# Reading an antibody interface on a DUF1033 protein

The starting design is an antibody Fv lying along a helix of a DUF1033 domain-containing protein from Carnobacterium. The binding effects described here come from predictions on computed structures, not from measurements.

Target: MFQVIELQGEYEPWWFFDDWKEQISQIKTFEIFDEALIDYQKKFELLYNEFPSYQTKKQYLAAFWDDEQNEYCPECEDDIQLFHSVMLLKEYNVIE

Starting design: VH: QVQLLESGAELARPGASVKLSCKASGYTDPIYSDQWVRQRPGQGLEWIGAITPFFGIIRYSQKFKGKATLTADTSSSTASMQLSSLASEDSAVYYCARWVRRSEYWGQGTSVTVSS VL: DIQMTQSPSSLSASLGGKVTITCKANQDVDIWLAWYQHKPGKGPRLLIYYTNKLESGISSRFSGSGSGRDYSFSISNLEPEDAATYYCLQSEYFPHTFGGGTKLEIK

Predicted complex (target, then binder):
Amino acid sequence: MFQVIELQGEYEPWWFFDDWKEQISQIKTFEIFDEALIDYQKKFELLYNEFPSYQTKKQYLAAFWDDEQNEYCPECEDDIQLFHSVMLLKEYNVIE
Amino acid sequence: QVQLLESGAELARPGASVKLSCKASGYTDPIYSDQWVRQRPGQGLEWIGAITPFFGIIRYSQKFKGKATLTADTSSSTASMQLSSLASEDSAVYYCARWVRRSEYWGQGTSVTVSS
Amino acid sequence: DIQMTQSPSSLSASLGGKVTITCKANQDVDIWLAWYQHKPGKGPRLLIYYTNKLESGISSRFSGSGSGRDYSFSISNLEPEDAATYYCLQSEYFPHTFGGGTKLEIK
Repeated sequence: MFQVIELQGEYEPWWFFDDWKEQISQIKTFEIFDEALIDYQKKFELLYNEFPSYQTKKQYLAAFWDDEQNEYCPECEDDIQLFHSVMLLKEYNVIE
Repeated sequence: QVQLLESGAELARPGASVKLSCKASGYTDPIYSDQWVRQRPGQGLEWIGAITPFFGIIRYSQKFKGKATLTADTSSSTASMQLSSLASEDSAVYYCARWVRRSEYWGQGTSVTVSS
Repeated sequence: DIQMTQSPSSLSASLGGKVTITCKANQDVDIWLAWYQHKPGKGPRLLIYYTNKLESGISSRFSGSGSGRDYSFSISNLEPEDAATYYCLQSEYFPHTFGGGTKLEIK
């Protein structure tokens, strides 16, 4: 099973900190890799066209942001960068 | 500004193959999608296929599987379509298009004429 | 394959008027619906993408709306240059599919 996962949060998706699943906004599951890849491409394209900055890791991990779109972090007493991300995973594991 | 330049008109006999090209200029974005479309005389637009080099995605309309082969040379920013086993119904104007950063650019069209 | 039923197939309208063209999909195509203008001897021209987003450099006289399976495209304040054939294209599913086209004549 393959997962295409959308996230919004305070850090890029590839860190996989203990609370990373709290950033998930949508999961879509596929039995066939090619179908998952097409869905990943579409979500990537939407973010790529919306946000000025991006970074990718491995084949299927991507984070997008706008330097002017920050959130206030009370614990930090400062603004933090908001990331919009998409991942394609296999059995919830990074595809190498 | 991005411009797509398609290769010149083709005149071919039935059973031959031709290779159409589409070269982009005026950009450096590595993430884009190219599509190919044709219009036969008196007909509407037909979608042939698309290629997205960054993701390694190539897809064809069922009608064009085995007929069309899409390739891309990202270093020269050139997309190509080979049409094989040409028949009279393949006589048409063929267009390439590139979608990048919420903009779509079209070539001028390449006429292919298949005659015995 | 997704079937796009475009209506009407042809239509005639007066300068300064408004026209509306529809496309109906046989399955949900979400936001993935575009509208094109095509004139003889020229390449197609993207007008509307993602259902209702205006392409850069395209007049705001053009608009799109819809969701699910039912989509509409309108041209207001018609000008002589609007005479063309218009197509919808769905890109939710491969293969992508065009509507049958609408030939617009300006009287």

Numbering is sequential along each chain. Binder residues are marked VH or VL; unmarked residues are the target's. VH covers Leu37, Tyr40, Gln41, Phe44 and Tyr48, VL meets Ile38, Lys42 and Leu46, and both reach Glu45 and Asn49.

## Along the helix

Problem: What does VH p.Thr52Tyr/p.Phe55Leu with VL p.Phe94Tyr do to the starting design?

Solution: It comes out ahead in the prediction and becomes the running best. VH Tyr52 lies against Gln41 without threonine's hydrogen bond, while the new hydroxyl of VL Tyr94 supplies one. VH Leu55 trades Phe44 for Tyr60, and VL Ser91 loses its backbone bond to Lys42. No substitution can take sole credit.

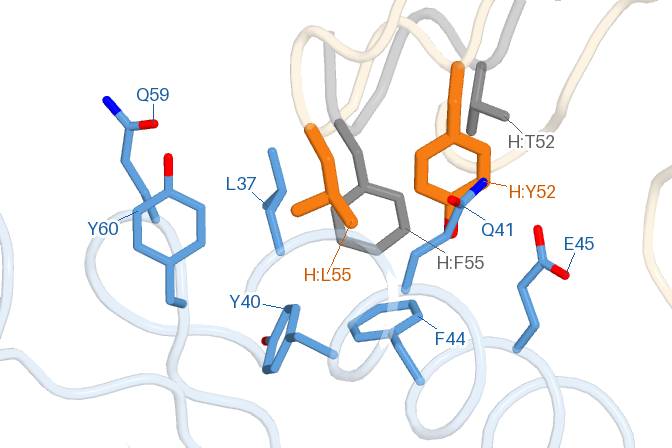
VH p.Thr52Tyr/p.Phe55Leu near Gln41, Phe44 and Tyr60, with old side chains gray, new ones orange and target residues blue. Each close-up shows one of several predicted models, with close polar atoms joined by dashes; some don't hold up in repeat predictions, and the text doesn't count them.

Problem: How does VH p.Arg101Lys, in CDR-H3, fare?

Solution: It is predicted to be neutral, so arginine stays. Lysine still rests on Tyr48 and bonds to the backbone of Tyr48 and Phe51, suggesting that either long, positive donor suits this spot.

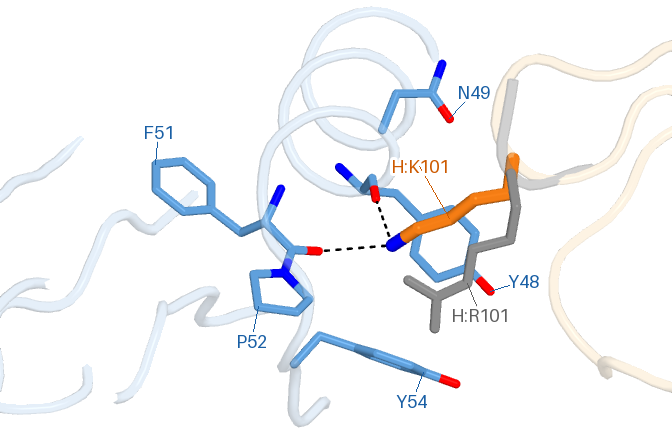
VH p.Arg101Lys beside Tyr48 and Phe51.

Problem: What about VL p.Tyr50Phe, in CDR-L2?

Solution: The modelled interaction is about the same, and tyrosine remains. Phenylalanine cannot hydrogen-bond to Asn49 but leans on it and Leu46, while VH Tyr52 gains a bond to Glu45. The hydroxyl looks dispensable.

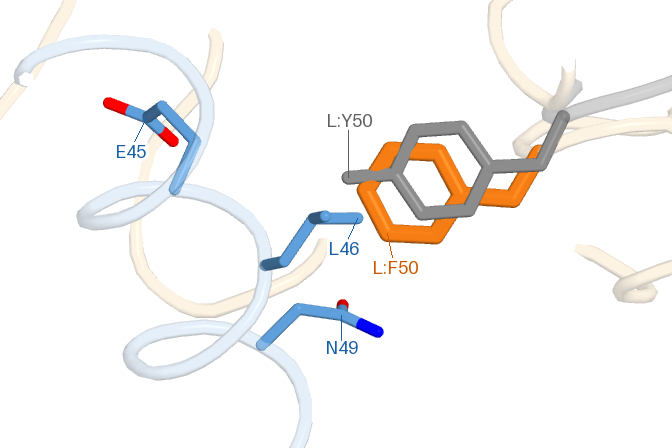
VL p.Tyr50Phe beside Leu46 and Asn49.

## CDR-H1 and the other loops

Problem: What follows from VH p.Pro30Ile/p.Ser33Gly with VL p.Tyr94Asn?

Solution: The mutant is predicted to bind more weakly and is dropped. VL Asn94 hardly reaches Ile38 and loses the Gln41 bond. Neither new VH residue holds the target, though both could loosen CDR-H1.

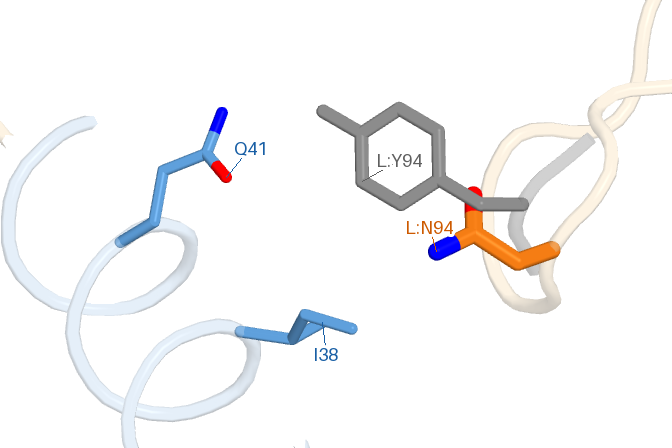
VL p.Tyr94Asn beside Ile38 and Gln41.

Problem: How does VL p.Glu55Gln/p.Tyr93Arg compare?

Solution: It is predicted to stabilize the complex and becomes the running best. Neither new residue makes a lasting contact, and VL Tyr93 only grazed Lys42, so contacts leave the gain unexplained. Added positive charge might suit this acidic target.

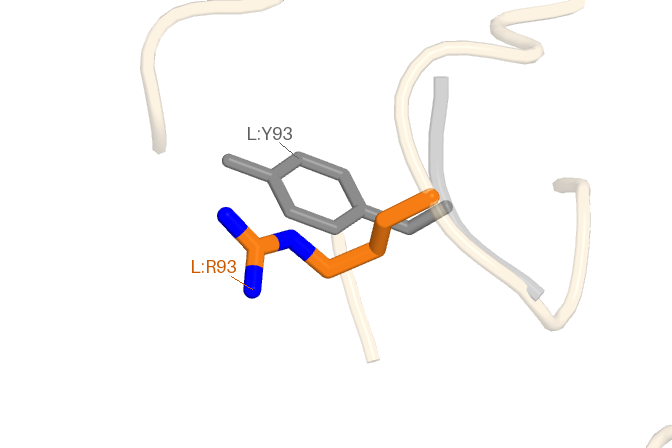
VL p.Tyr93Arg, with no target residue near enough to draw.

Problem: What does VH p.Arg101Lys do in this background?

Solution: The prediction is again level, and arginine stays. Lysine keeps the backbone bonds to Tyr48 and Phe51, giving up the Tyr48 side-chain bond while touching Asn49.

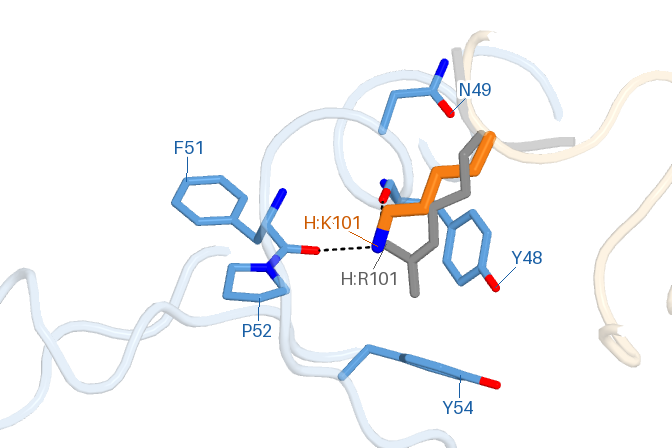
VH p.Arg101Lys near Tyr48, Asn49 and Phe51.

Problem: And VH p.Ile31Leu, in CDR-H1?

Solution: It comes out behind in the prediction and is discarded. Both isomers touch Phe44, Tyr48 and Tyr54, so the contacts give no explanation. Isoleucine's branching may fit this aromatic cluster better.

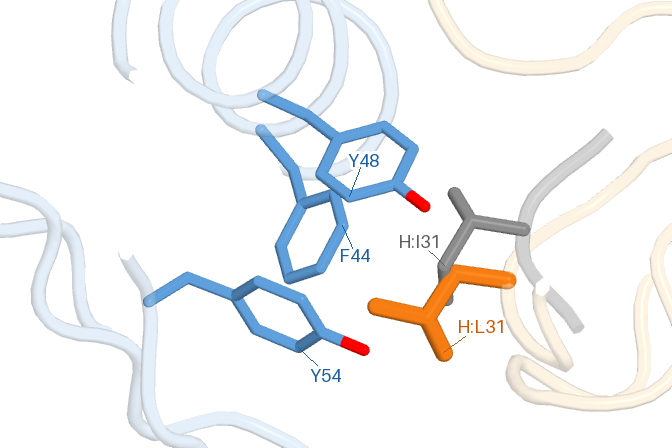
VH p.Ile31Leu among Phe44, Tyr48 and Tyr54.

## The helix ends and the Leu46 flank

Problem: What happens with VH p.Leu55Met/p.Arg101Phe/p.Arg102His?

Solution: It is predicted to be strongly deleterious and is dropped. No reliable binding arrangement emerges, so new contacts cannot be read. Removing arginines that bonded to the backbone of Tyr48, Asn49 and Phe51 is a plausible cause, though VH Met55 may contribute.

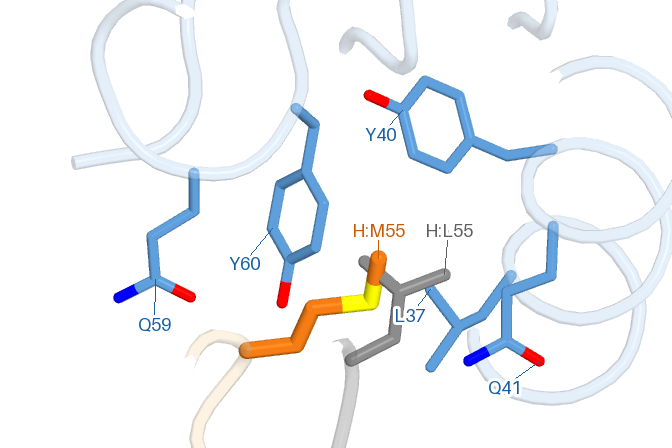
VH p.Leu55Met near Leu37, Tyr40 and Tyr60.

Problem: How does VH p.Arg59Ser with VL p.Tyr50Leu/p.Ser91Asp fare?

Solution: The modelled interaction gets much weaker, so the running best stands. VH Ser59 loses the Asp34 salt bridge, VL Leu50 keeps Leu46 but not the bonds to Glu45 and Asn49, and VL Asp91 only brushes Lys42. VH Trp99 also releases Glu45. Added negative charge could compound these losses.

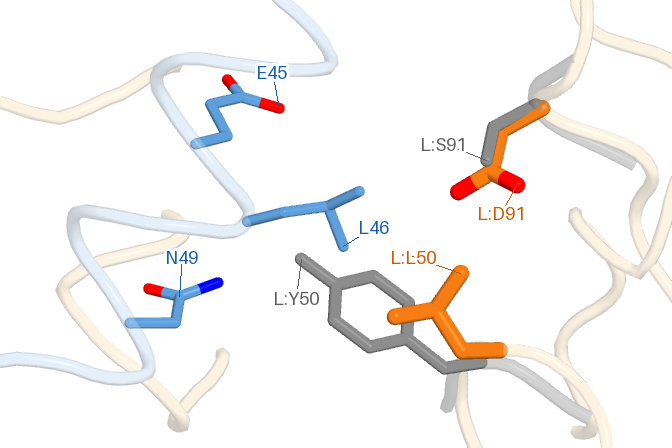
VL p.Tyr50Leu/p.Ser91Asp near Glu45, Leu46 and Asn49.

Problem: What about VH p.Asp29Glu/p.Arg102Asp with VL p.Ile31Glu?

Solution: This mutant is predicted to destabilize the complex and is set aside. VH Glu29 loses the Tyr48 bond, VH Asp102 cannot donate to the Asn49 backbone, and VL Glu31 leaves hydrophobic Leu46. VH Tyr32 reaches Phe44 and Glu45 while VH Ile31 slips off Phe44 and Tyr48, suggesting a shifted fit.

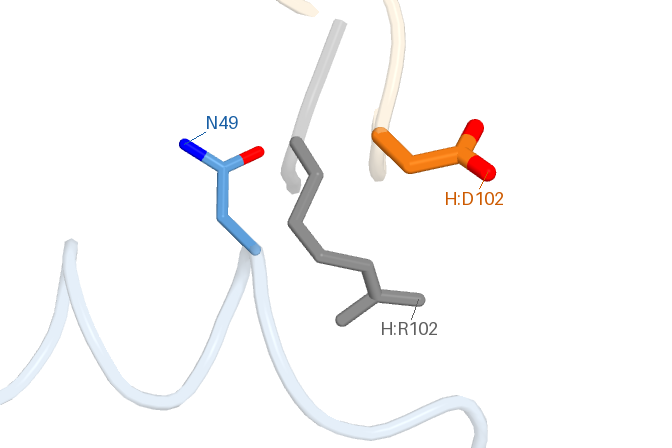
VH p.Arg102Asp near Asn49, with the old binder laid onto the new pose.

Problem: What results from VH p.Tyr52His with VL p.Ile31Gln?

Solution: Predicted binding is weaker, and neither is kept. VH His52 still meets Gln41, but polar VL Gln31 abandons Leu46. Hydrogen bonds rearrange elsewhere, with VH Trp99 switching from Glu45 to Asn49.

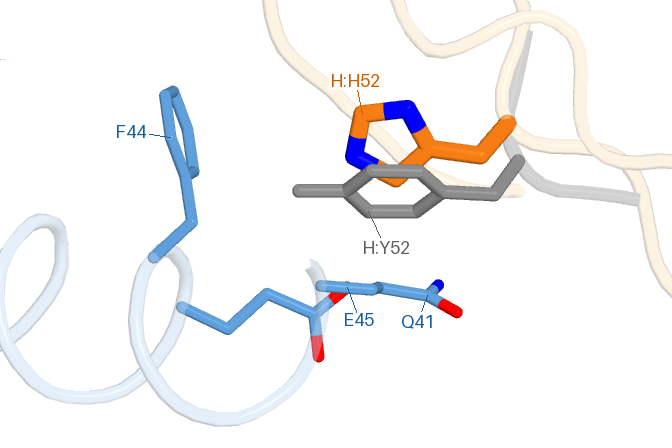
VH p.Tyr52His near Gln41 and Glu45.

Problem: How does VL p.Ile31Leu do alone?

Solution: It falls behind in the prediction, so isoleucine stays. Leucine loses Leu46 despite being equally hydrophobic, which points to shape. The bonds from VH Trp99 to Glu45 and from VH Arg101 to the Tyr48 side chain also disappear.

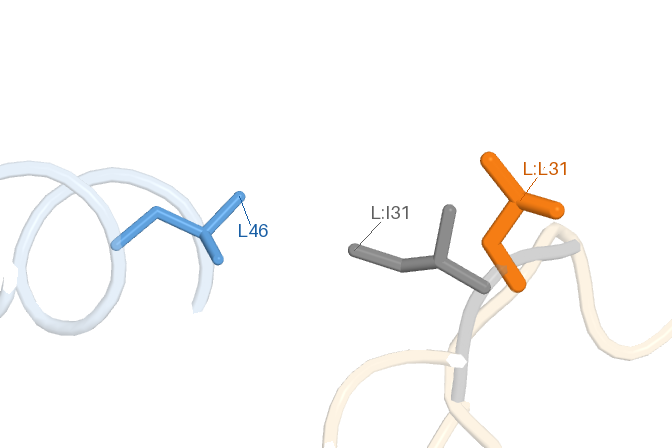
VL p.Ile31Leu beside Leu46.

## Around Gln41 and Lys42

Problem: What does VH p.Ser33Glu, in CDR-H1, do?

Solution: It is predicted to be beneficial and becomes the running best. Serine had no stable contact, and glutamate only skims Gln41, but VH Tyr52 now rests on Glu45 and hydrogen-bonds to it. The benefit may be indirect, through positioning that tyrosine.

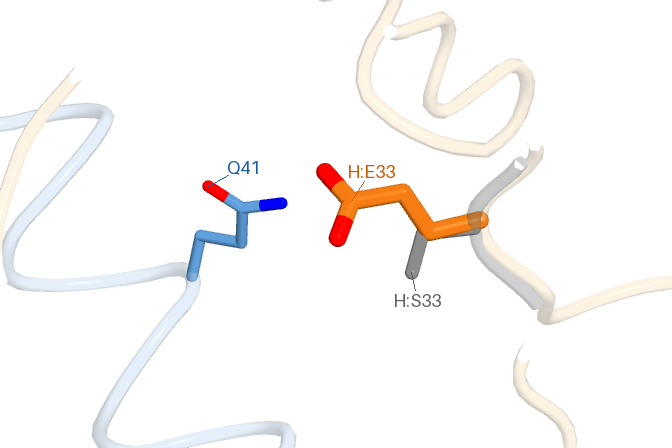
VH p.Ser33Glu beside Gln41.

Problem: How does VH p.Arg59Tyr/p.Arg101Tyr compare?

Solution: The modelled interaction gets weaker, and both arginines stay. VH Tyr59 forfeits the Asp34 salt bridge. VH Tyr101 lies against Tyr48 and Asn49 without arginine's hydrogen bonds, suggesting that packing alone is insufficient there.

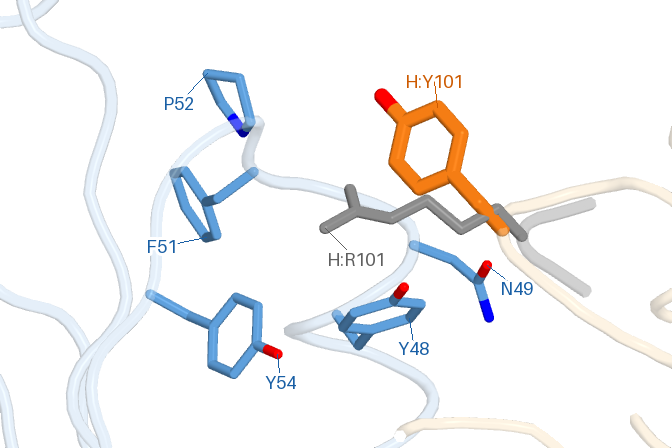
VH p.Arg101Tyr near Tyr48, Asn49 and Phe51.

Problem: What about VH p.Ile57Phe with VL p.Tyr50Arg?

Solution: The mutant comes out far behind in the prediction and is dropped. VH Phe57 keeps Leu37 and Gln41 but loses Ile38. VL Arg50 keeps Leu46 but not the Asn49 bond. Since phenylalanine was tolerated there without that bond, the missing ring or the bulk of VH Phe57 may matter more.

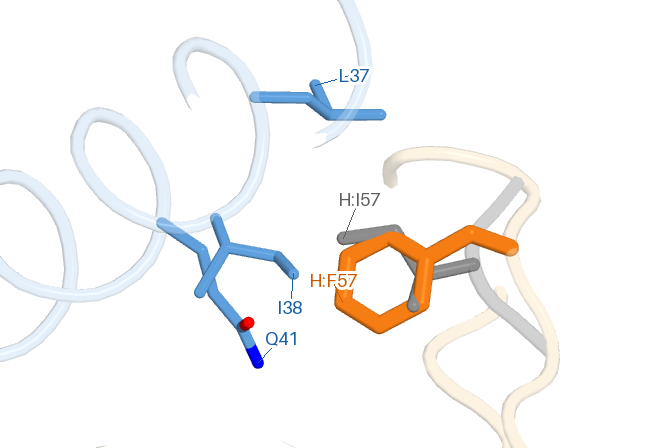
VH p.Ile57Phe near Leu37, Ile38 and Gln41.

Problem: What follows from VH p.Glu33His with VL p.Tyr94Phe?

Solution: It is predicted to be deleterious and is not kept. VL Phe94 retains Ile38 but lacks a hydroxyl for Gln41. VH His33 scarcely reaches Glu45, and VH Tyr52 lets go of that residue, consistent with a supporting role for VH Glu33.

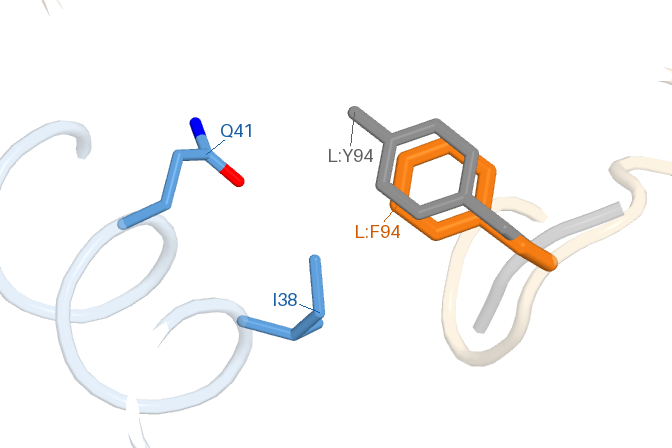
VL p.Tyr94Phe beside Ile38 and Gln41.

Problem: How does VH p.Arg59Gln with VL p.Ile31Val/p.Glu92Asp fare?

Solution: Predicted binding is essentially unchanged, so the running best stands. VL Asp92 preserves the salt bridge and backbone bond to Lys42, and VL Val31 grazes Leu46 as isoleucine now does. VH Gln59 loses the Asp34 bridge, which thus seems expendable, perhaps offset by a new bond from VH Glu33 to Gln41.

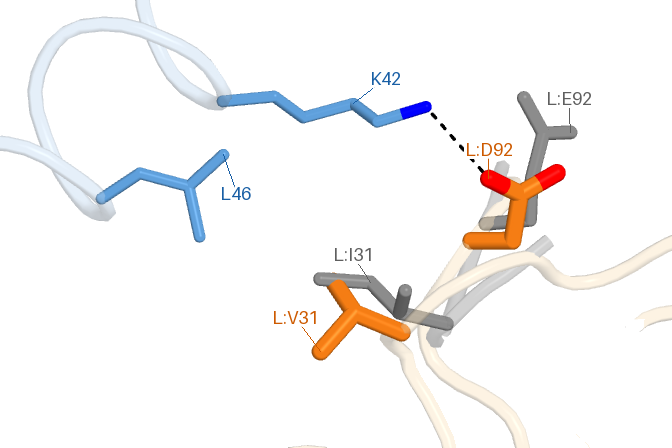
VL p.Ile31Val/p.Glu92Asp near Lys42 and Leu46.

## What the target asks of a binder

The best design overall carries VH p.Ser33Glu/p.Thr52Tyr/p.Phe55Leu and VL p.Glu55Gln/p.Tyr93Arg/p.Phe94Tyr. It comes out far ahead of the start in the prediction, with a confidently modelled interface.

Final design: VH: QVQLLESGAELARPGASVKLSCKASGYTDPIYEDQWVRQRPGQGLEWIGAIYPFLGIIRYSQKFKGKATLTADTSSSTASMQLSSLASEDSAVYYCARWVRRSEYWGQGTSVTVSS VL: DIQMTQSPSSLSASLGGKVTITCKANQDVDIWLAWYQHKPGKGPRLLIYYTNKLQSGISSRFSGSGSGRDYSFSISNLEPEDAATYYCLQSERYPHTFGGGTKLEIK

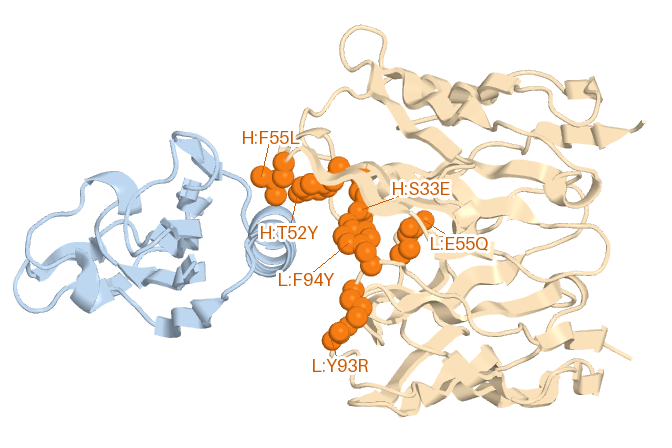
The final complex, with target pale blue, binder pale orange and side chains differing from the start as orange spheres.

The predictions favor hydrophobic cover along the helix: VH Ile31 against Phe44, Tyr48 and Tyr54, VH Leu55 and VH Ile57 around Leu37, and an aromatic ring at VL 50 on Leu46. VH Phe54 and VL Trp32 add packing but were never varied.

For the polar groups, they favor VL Tyr94 at Gln41, VH Tyr52 and VH Trp99 at Glu45 with VH Glu33 nearby, and an acid at VL 92 facing Lys42. The backbone around Asn49 appears to want long, positive donors: arginine or lysine at VH 101, and arginine at VH 102.

They argue against leucine at position 31 of either chain. More tentatively, because these substitutions came in groups, avoid aromatic or acidic replacements for the CDR-H3 arginines, polar residues at VL 31, and loss of the ring at VL 50 or the tyrosine at VL 94.